Scientist: The target is the ArnR1-like winged helix-turn-helix domain-containing protein from a Candidatus Bathyarchaeota archaeon: MRRGPKKGSKFCDLMETLKFLNMFRKKASNVYQLYHSSLHFDSKKIYRYLRYCLKAELLEIDHIEENKFLPAKYYRLTKKGQDLIALFNAANKKTLAPKQ

The starting minibinder is: SEAEEKRAYREFARIILYEQAEDDLSDEELARFKEVGKSYSVRKLGRAVAEIDDVLETEEDDDLAERKIAEIAAKNIRRVLAEEGGGADEDDQ

Structure prediction before any mutation:
């Protein structure tokens, strides 16, 4: 009996991870900011990708902002996370037509 | 302002709990929480979110982490519903 791979789930996971990491390119971000961002991820996706990226060492805690209502953890790209985004951008540039 | 910020954080915490628990609660419980949570203590809602955040960082197994988060959210929503009409608004100290 064979289960067959789920179509699209592997691709979506990579592309969604890259979209998620790109939210941290310019500054550290917290879950509140991610939820209200252009990602359009619900909280389940945000926590799943955040957890994955922390375990994979693509993100790390940048600082904790004390807030009288709840603390906010801010996350930033590690060097590894920055390199992954750069690799993706380089791959995209290789699709340009060569100049001859 | 501080009042707008408190309302925004309450809404955020409410949404987090709602979305994490939606598979573990009935539609009626979720609809009730959507309303009751609008005036529930932001500190208590925030503590529930902080408990969820701790699971993100401490639980090594991904499937177990997801279940624990959903269980925390459902437990806290049920607590809010059990305190319906009696919960203090706020916030303080």

Colleague: All the structures and binding outcomes here are computed, not measured.

Scientist: Following Glu2Asn/Glu19Tyr, how does the binder compare with the start?

Colleague: It is predicted to bind worse. Originally, binder Glu2 forms a salt bridge with target Lys68, and binder Glu19 hydrogen-bonds to target Tyr35 and Ser43. This candidate cannot be placed reliably on the target, so its contacts are uncertain.

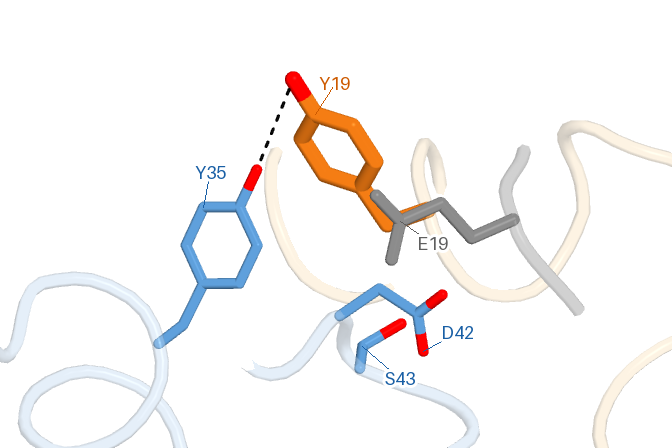
Glu19Tyr, with the old side chain gray, the new one orange, and target Tyr35, Asp42 and Ser43 blue. Only one of the repeated predictions is pictured each time, with dashes for its possible hydrogen bonds; the text counts only contacts that most of the models share.

Scientist: Can I order Ile16Val/Leu56Val without worrying about losing binding?

Colleague: Yes, predicted binding improves greatly, making this the current lead. In binder helix 1, Val16 packs against target Ser43, which isoleucine only grazes. In helix 3, Val56 keeps leucine's contacts with target Tyr47, Leu50 and Arg51. Binder Tyr9, Gln20 and Glu57 gain packing on target Tyr32, Tyr47 and Ile61, respectively. Smaller side chains may let the helices settle closer, though neither change can be credited alone.

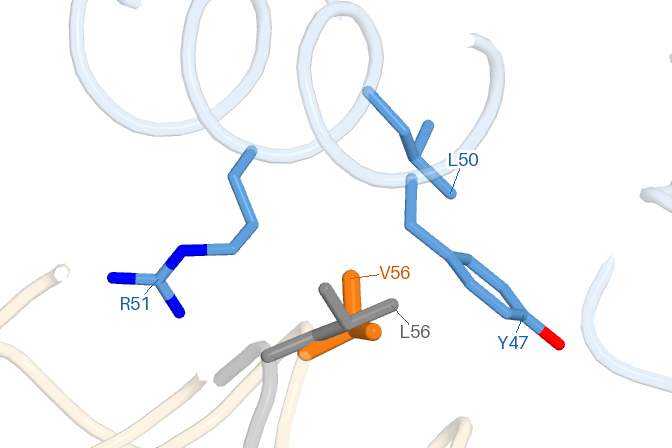
Leu56Val beside target Tyr47, Leu50 and Arg51.

Scientist: Does Ile52Val improve recognition of the target?

Colleague: No, modelled recognition worsens. Both side chains pack against target Tyr47 from helix 3, so the contacts don't explain the drop. Valine may simply cover the ring less fully.

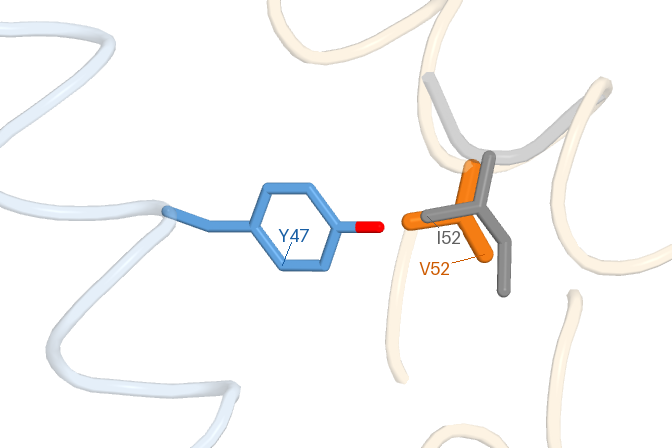
Ile52Val beside target Tyr47.

Scientist: How does Glu19Tyr alone compare with the current lead?

Colleague: It is predicted to bind far worse. Binder Glu19 hydrogen-bonds to both the side chain and backbone of target Ser43, whereas tyrosine only brushes that area. Binder Val16 and Gln20 lose their Ser43 contacts too, suggesting that the bulky ring disrupts a closely fitted polar site.

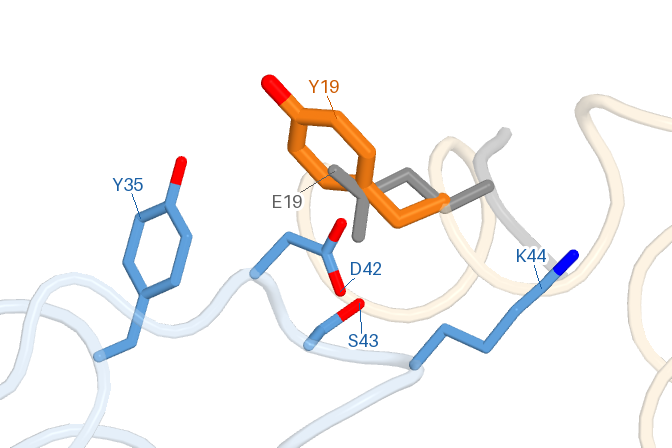
Glu19Tyr with target Tyr35, Asp42, Ser43 and Lys44.

Scientist: Can I order Asp53Glu without risking binding?

Colleague: Yes, binding is expected to improve, and this becomes the current lead. In helix 3, aspartate's hydrogen bond to target Tyr47 gives way to glutamate packing on the ring, and binder Val16 also gains contact with it. The extra methylene plausibly adds packing surface while preserving the charge.

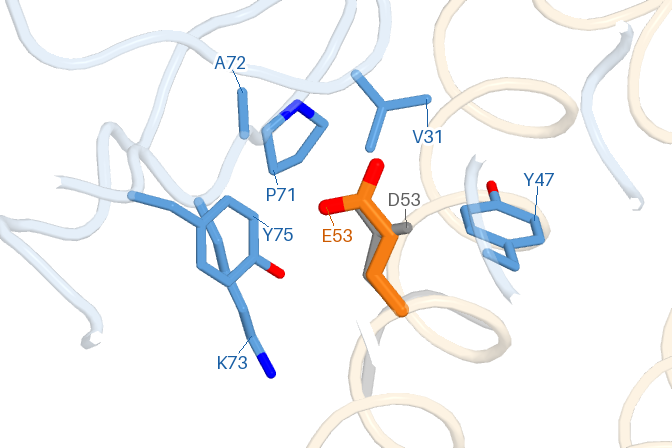
Asp53Glu among target residues including Val31, Tyr47 and Lys73.

Scientist: Does Ile15Gln/Val56Trp confer better recognition?

Colleague: No, predicted recognition worsens. Binder Gln15 rests on target Tyr35 as isoleucine does, but binder Trp56 loses valine's contact with target Leu50. Binder Val16 and Gln20 also come off target Tyr47, although hydrogen bonds form elsewhere. Tryptophan may be too large here, but its effect isn't isolated.

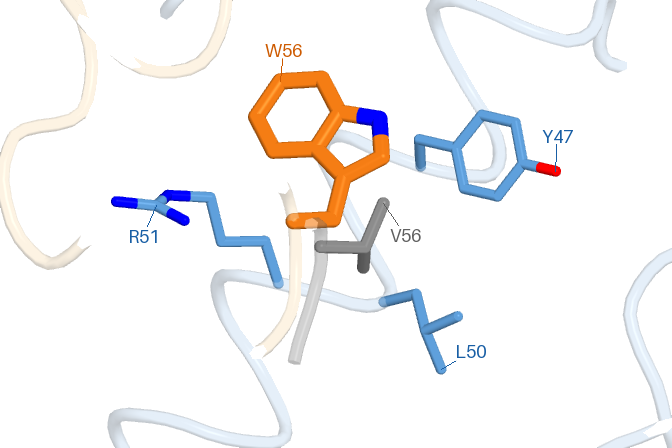
Val56Trp beside target Tyr47, Leu50 and Arg51.

Scientist: After Glu22Asp/Asp54Pro, how does binding compare?

Colleague: It is computed to be weaker than the current lead's. Binder Glu22 and Asp54 form salt bridges with target Lys44 and Lys73, respectively, and neither replacement holds a stable contact. Binder Asp23 also loses its bridge to Lys44. Aspartate may fall short, and proline may distort helix 3.

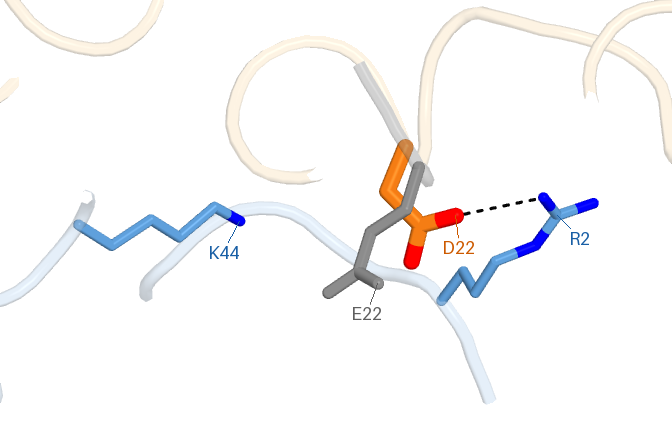
Glu22Asp with target Arg2 and Lys44.

Scientist: Could I order Val56Ile/Asp62Trp and keep the binding?

Colleague: No, predicted binding drops. Binder Ile56 packs like valine but loses the backbone hydrogen bond to target Arg51. In helix 4, Trp62 trades aspartate's salt bridges with target Arg51 and Lys55 for packing on target Lys10, Arg48, Arg51 and Tyr52. This basic patch probably prefers an acid, though either change could be responsible.

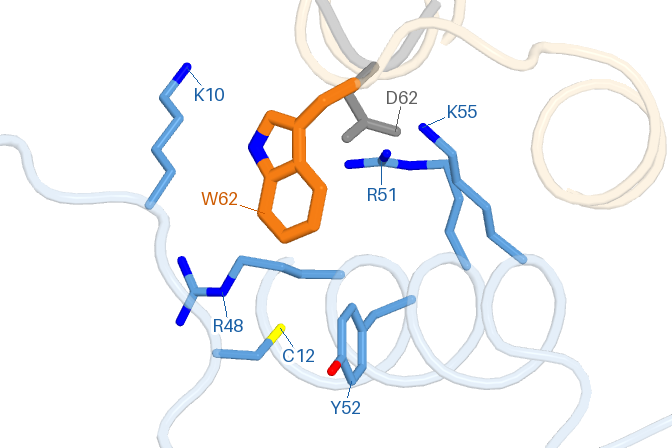
Asp62Trp among target residues including Lys10, Arg48, Arg51, Tyr52 and Lys55.

Scientist: Does Glu19Ser improve recognition?

Colleague: No, modelled recognition is much worse. Serine has only a backbone hydrogen bond to target Lys44, and glutamate's bonds to target Ser43 disappear. Removing a negative charge near target Asp42 might seem helpful, but reaching Ser43 appears to matter more.

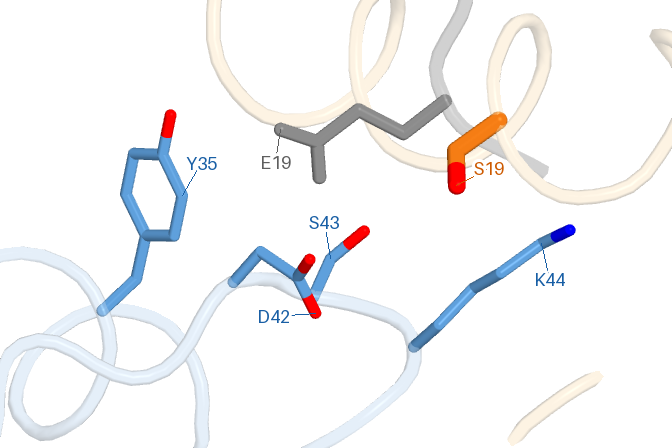
Glu19Ser with target Tyr35, Asp42, Ser43 and Lys44.

Scientist: Where does Gly46Met/Ala65Gln stand against the current lead?

Colleague: It is predicted to bind far worse. In helix 3, Met46 packs on target Leu70, in a loop that glycine scarcely reaches. In helix 4, Gln65 keeps alanine's packing on target Arg51. However, binder Phe12 loses target Leu70, and binder Val16 and Gln20 lose target Tyr47. Added bulk may prop the interface open.

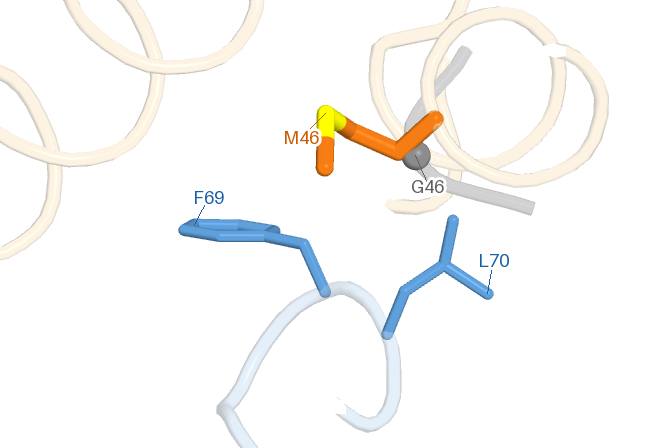
Gly46Met beside target Phe69 and Leu70.

Scientist: Can I order Glu53Leu without sacrificing binding?

Colleague: No, binding is expected to fall sharply. Leucine keeps glutamate's packing on target Tyr47 and adds target Val31, so the contacts offer no clear cause. Since aspartate also trails glutamate, I infer that both length and charge matter here.

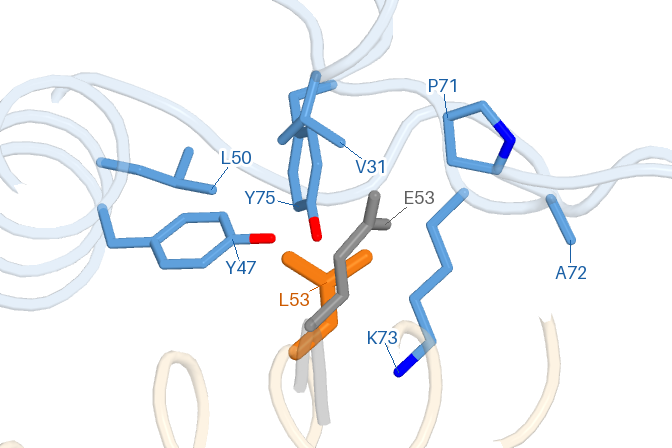
Glu53Leu among target residues including Val31, Tyr47 and Lys73.

Scientist: Does Ala65Gln by itself improve recognition?

Colleague: No, predicted recognition worsens. Glutamine adds a hydrogen bond to target Arg51, where alanine only packs, but binder Val56 loses its backbone bond to that arginine. The longer side chain may draw Arg51 away from a better arrangement.

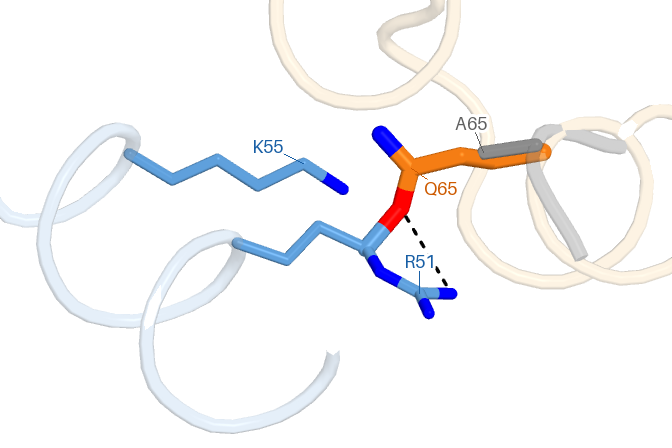
Ala65Gln beside target Arg51 and Lys55.

Scientist: Following Gln20Lys/Asp92Lys, how does the binder compare?

Colleague: Its computed binding is far below the current lead's. Binder Lys20 still packs on target Tyr47 but lacks glutamine's hydrogen bond to target Ser43, and binder Glu19 loses its bond to that serine's backbone. Binder position 92, in a loop, makes no lasting contact either way, so position 20 is the likelier cause.

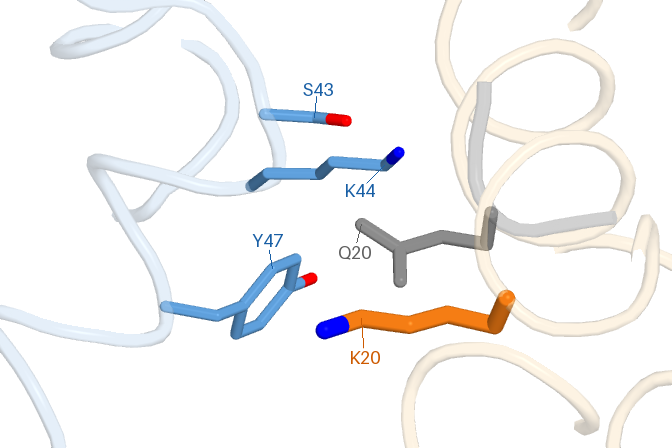
Gln20Lys with target Ser43, Lys44 and Tyr47.

Scientist: Can I order Ile15Lys without worrying about binding?

Colleague: Yes, predicted binding improves, and this candidate becomes the current lead. Like isoleucine, lysine packs on target Tyr35 from helix 1. Binder Glu19 gains a hydrogen bond and packing with that ring, and binder Asp63 gains a salt bridge with target Lys10. Lysine's charge may help orient Glu19, one helical turn away.

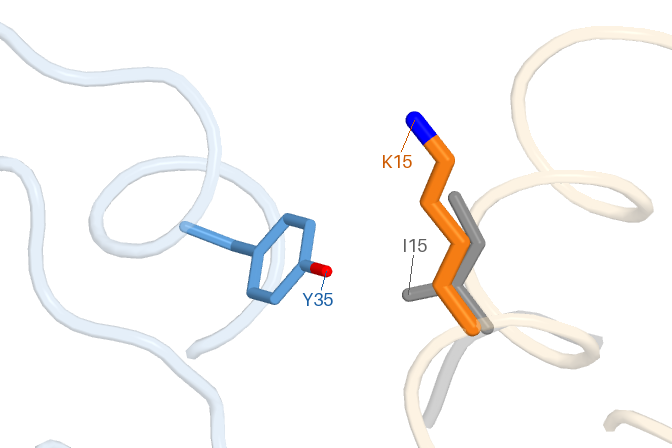
Ile15Lys beside target Tyr35.

Scientist: Does Val16Gln confer better recognition?

Colleague: No, modelled recognition declines. Valine packs on target Ser43 and Tyr47, while glutamine packs on target Tyr35 and hydrogen-bonds to Ser43. Binder Glu19 loses its bond to the serine's side chain, so the new amide may be competing for an already satisfied partner.

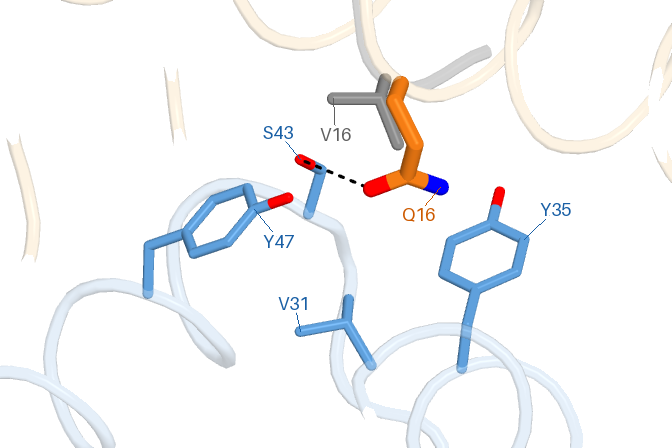
Val16Gln with target Val31, Tyr35, Ser43 and Tyr47.

Scientist: How does Asp23Val/Ala50Pro compare with the current lead?

Colleague: It is predicted to bind worse. Binder Val23 gives up aspartate's salt bridge with target Lys44. Binder Pro50 meets target Pro71 more fully than alanine does, but proline lacks the backbone NH that helps hold a helix together. The lost charge, strain in helix 3, or both could be responsible.

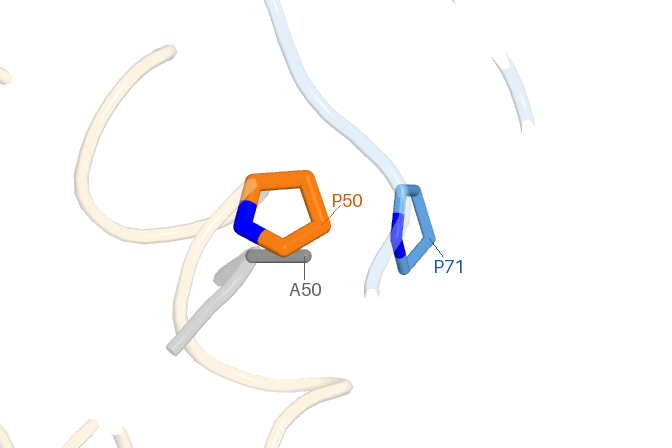
Ala50Pro beside target Pro71.

Scientist: Could I order Glu19Ile/Gln20Ile without losing binding?

Colleague: No, a large drop is predicted. The isoleucines pack on target Ser43 and Tyr47, but the original side chains' hydrogen bonds to target Tyr35 and Ser43 vanish, as does binder Glu22's bridge to target Lys44. Nonpolar contact seems a poor substitute for this network.

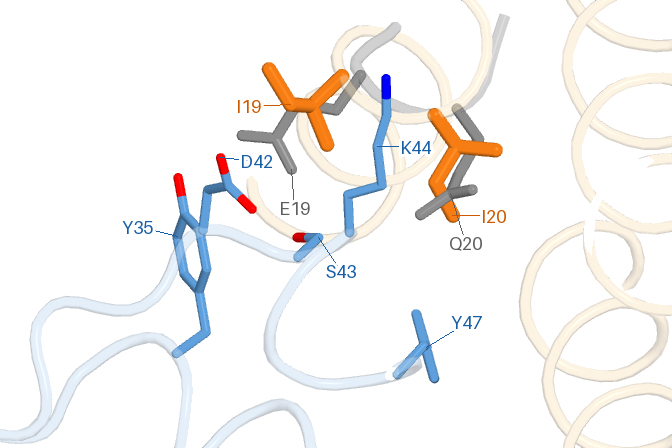
Glu19Ile/Gln20Ile with target Tyr35, Asp42, Ser43, Lys44 and Tyr47.

Scientist: Does Tyr9Phe improve recognition?

Colleague: No, predicted recognition is about the same, and the current lead keeps tyrosine. Either ring packs from helix 1 against target Tyr32, Phe69 and Leu70, suggesting that the hydroxyl contributes little.

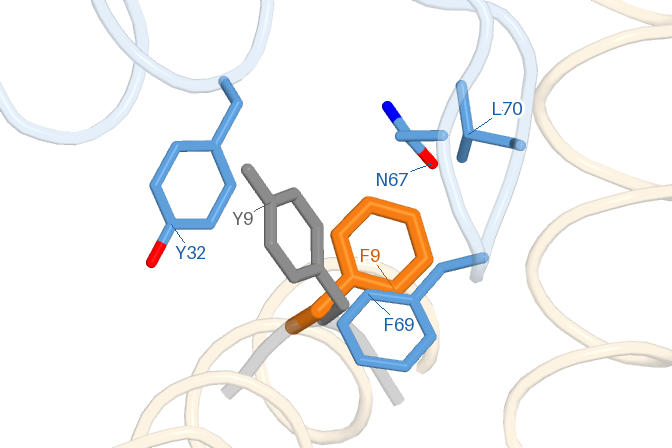
Tyr9Phe with target Tyr32, Asn67, Phe69 and Leu70.

Scientist: Which candidate is best overall?

Colleague: The one carrying Ile15Lys/Ile16Val/Asp53Glu/Leu56Val, predicted to bind far better than the start: SEAEEKRAYREFARKVLYEQAEDDLSDEELARFKEVGKSYSVRKLGRAVAEIEDVVETEEDDDLAERKIAEIAAKNIRRVLAEEGGGADEDDQ

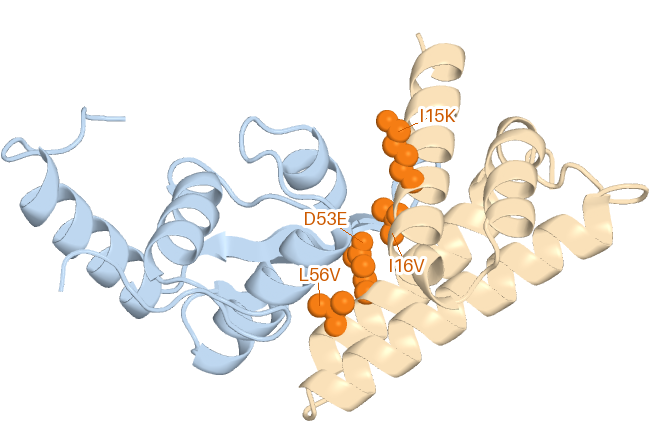
The final complex, with the target pale blue, the binder pale orange, and side chains that differ from the start as orange spheres.

Scientist: What does this target want from a binder?

Colleague: In binder helix 1, the predictions favor Glu19 and Gln20 hydrogen-bonding to target Ser43, with a compact Val16 alongside and Lys15 against target Tyr35. Aromatic rings at binder positions 9 and 12 cover the surface around target Tyr32 and Leu70, with tyrosine or phenylalanine serving at 9.

In helix 3, they favor Ile52, Glu53 and Val56 around target Tyr47. Acids face the target's basic residues: binder Glu22 and Asp23 meet target Lys44, binder Asp54 and Glu57 meet target Lys73, and binder Asp62 meets target Arg51 and Lys55.

They disfavor replacing binder Glu19, trimming Ile52, or putting leucine at 53 or glutamine at 16 or 65. Less certainly, since those changes come in pairs, they also disfavor replacing Gln20, adding bulk at 46 or 56, losing salt bridges, and placing proline in helix 3.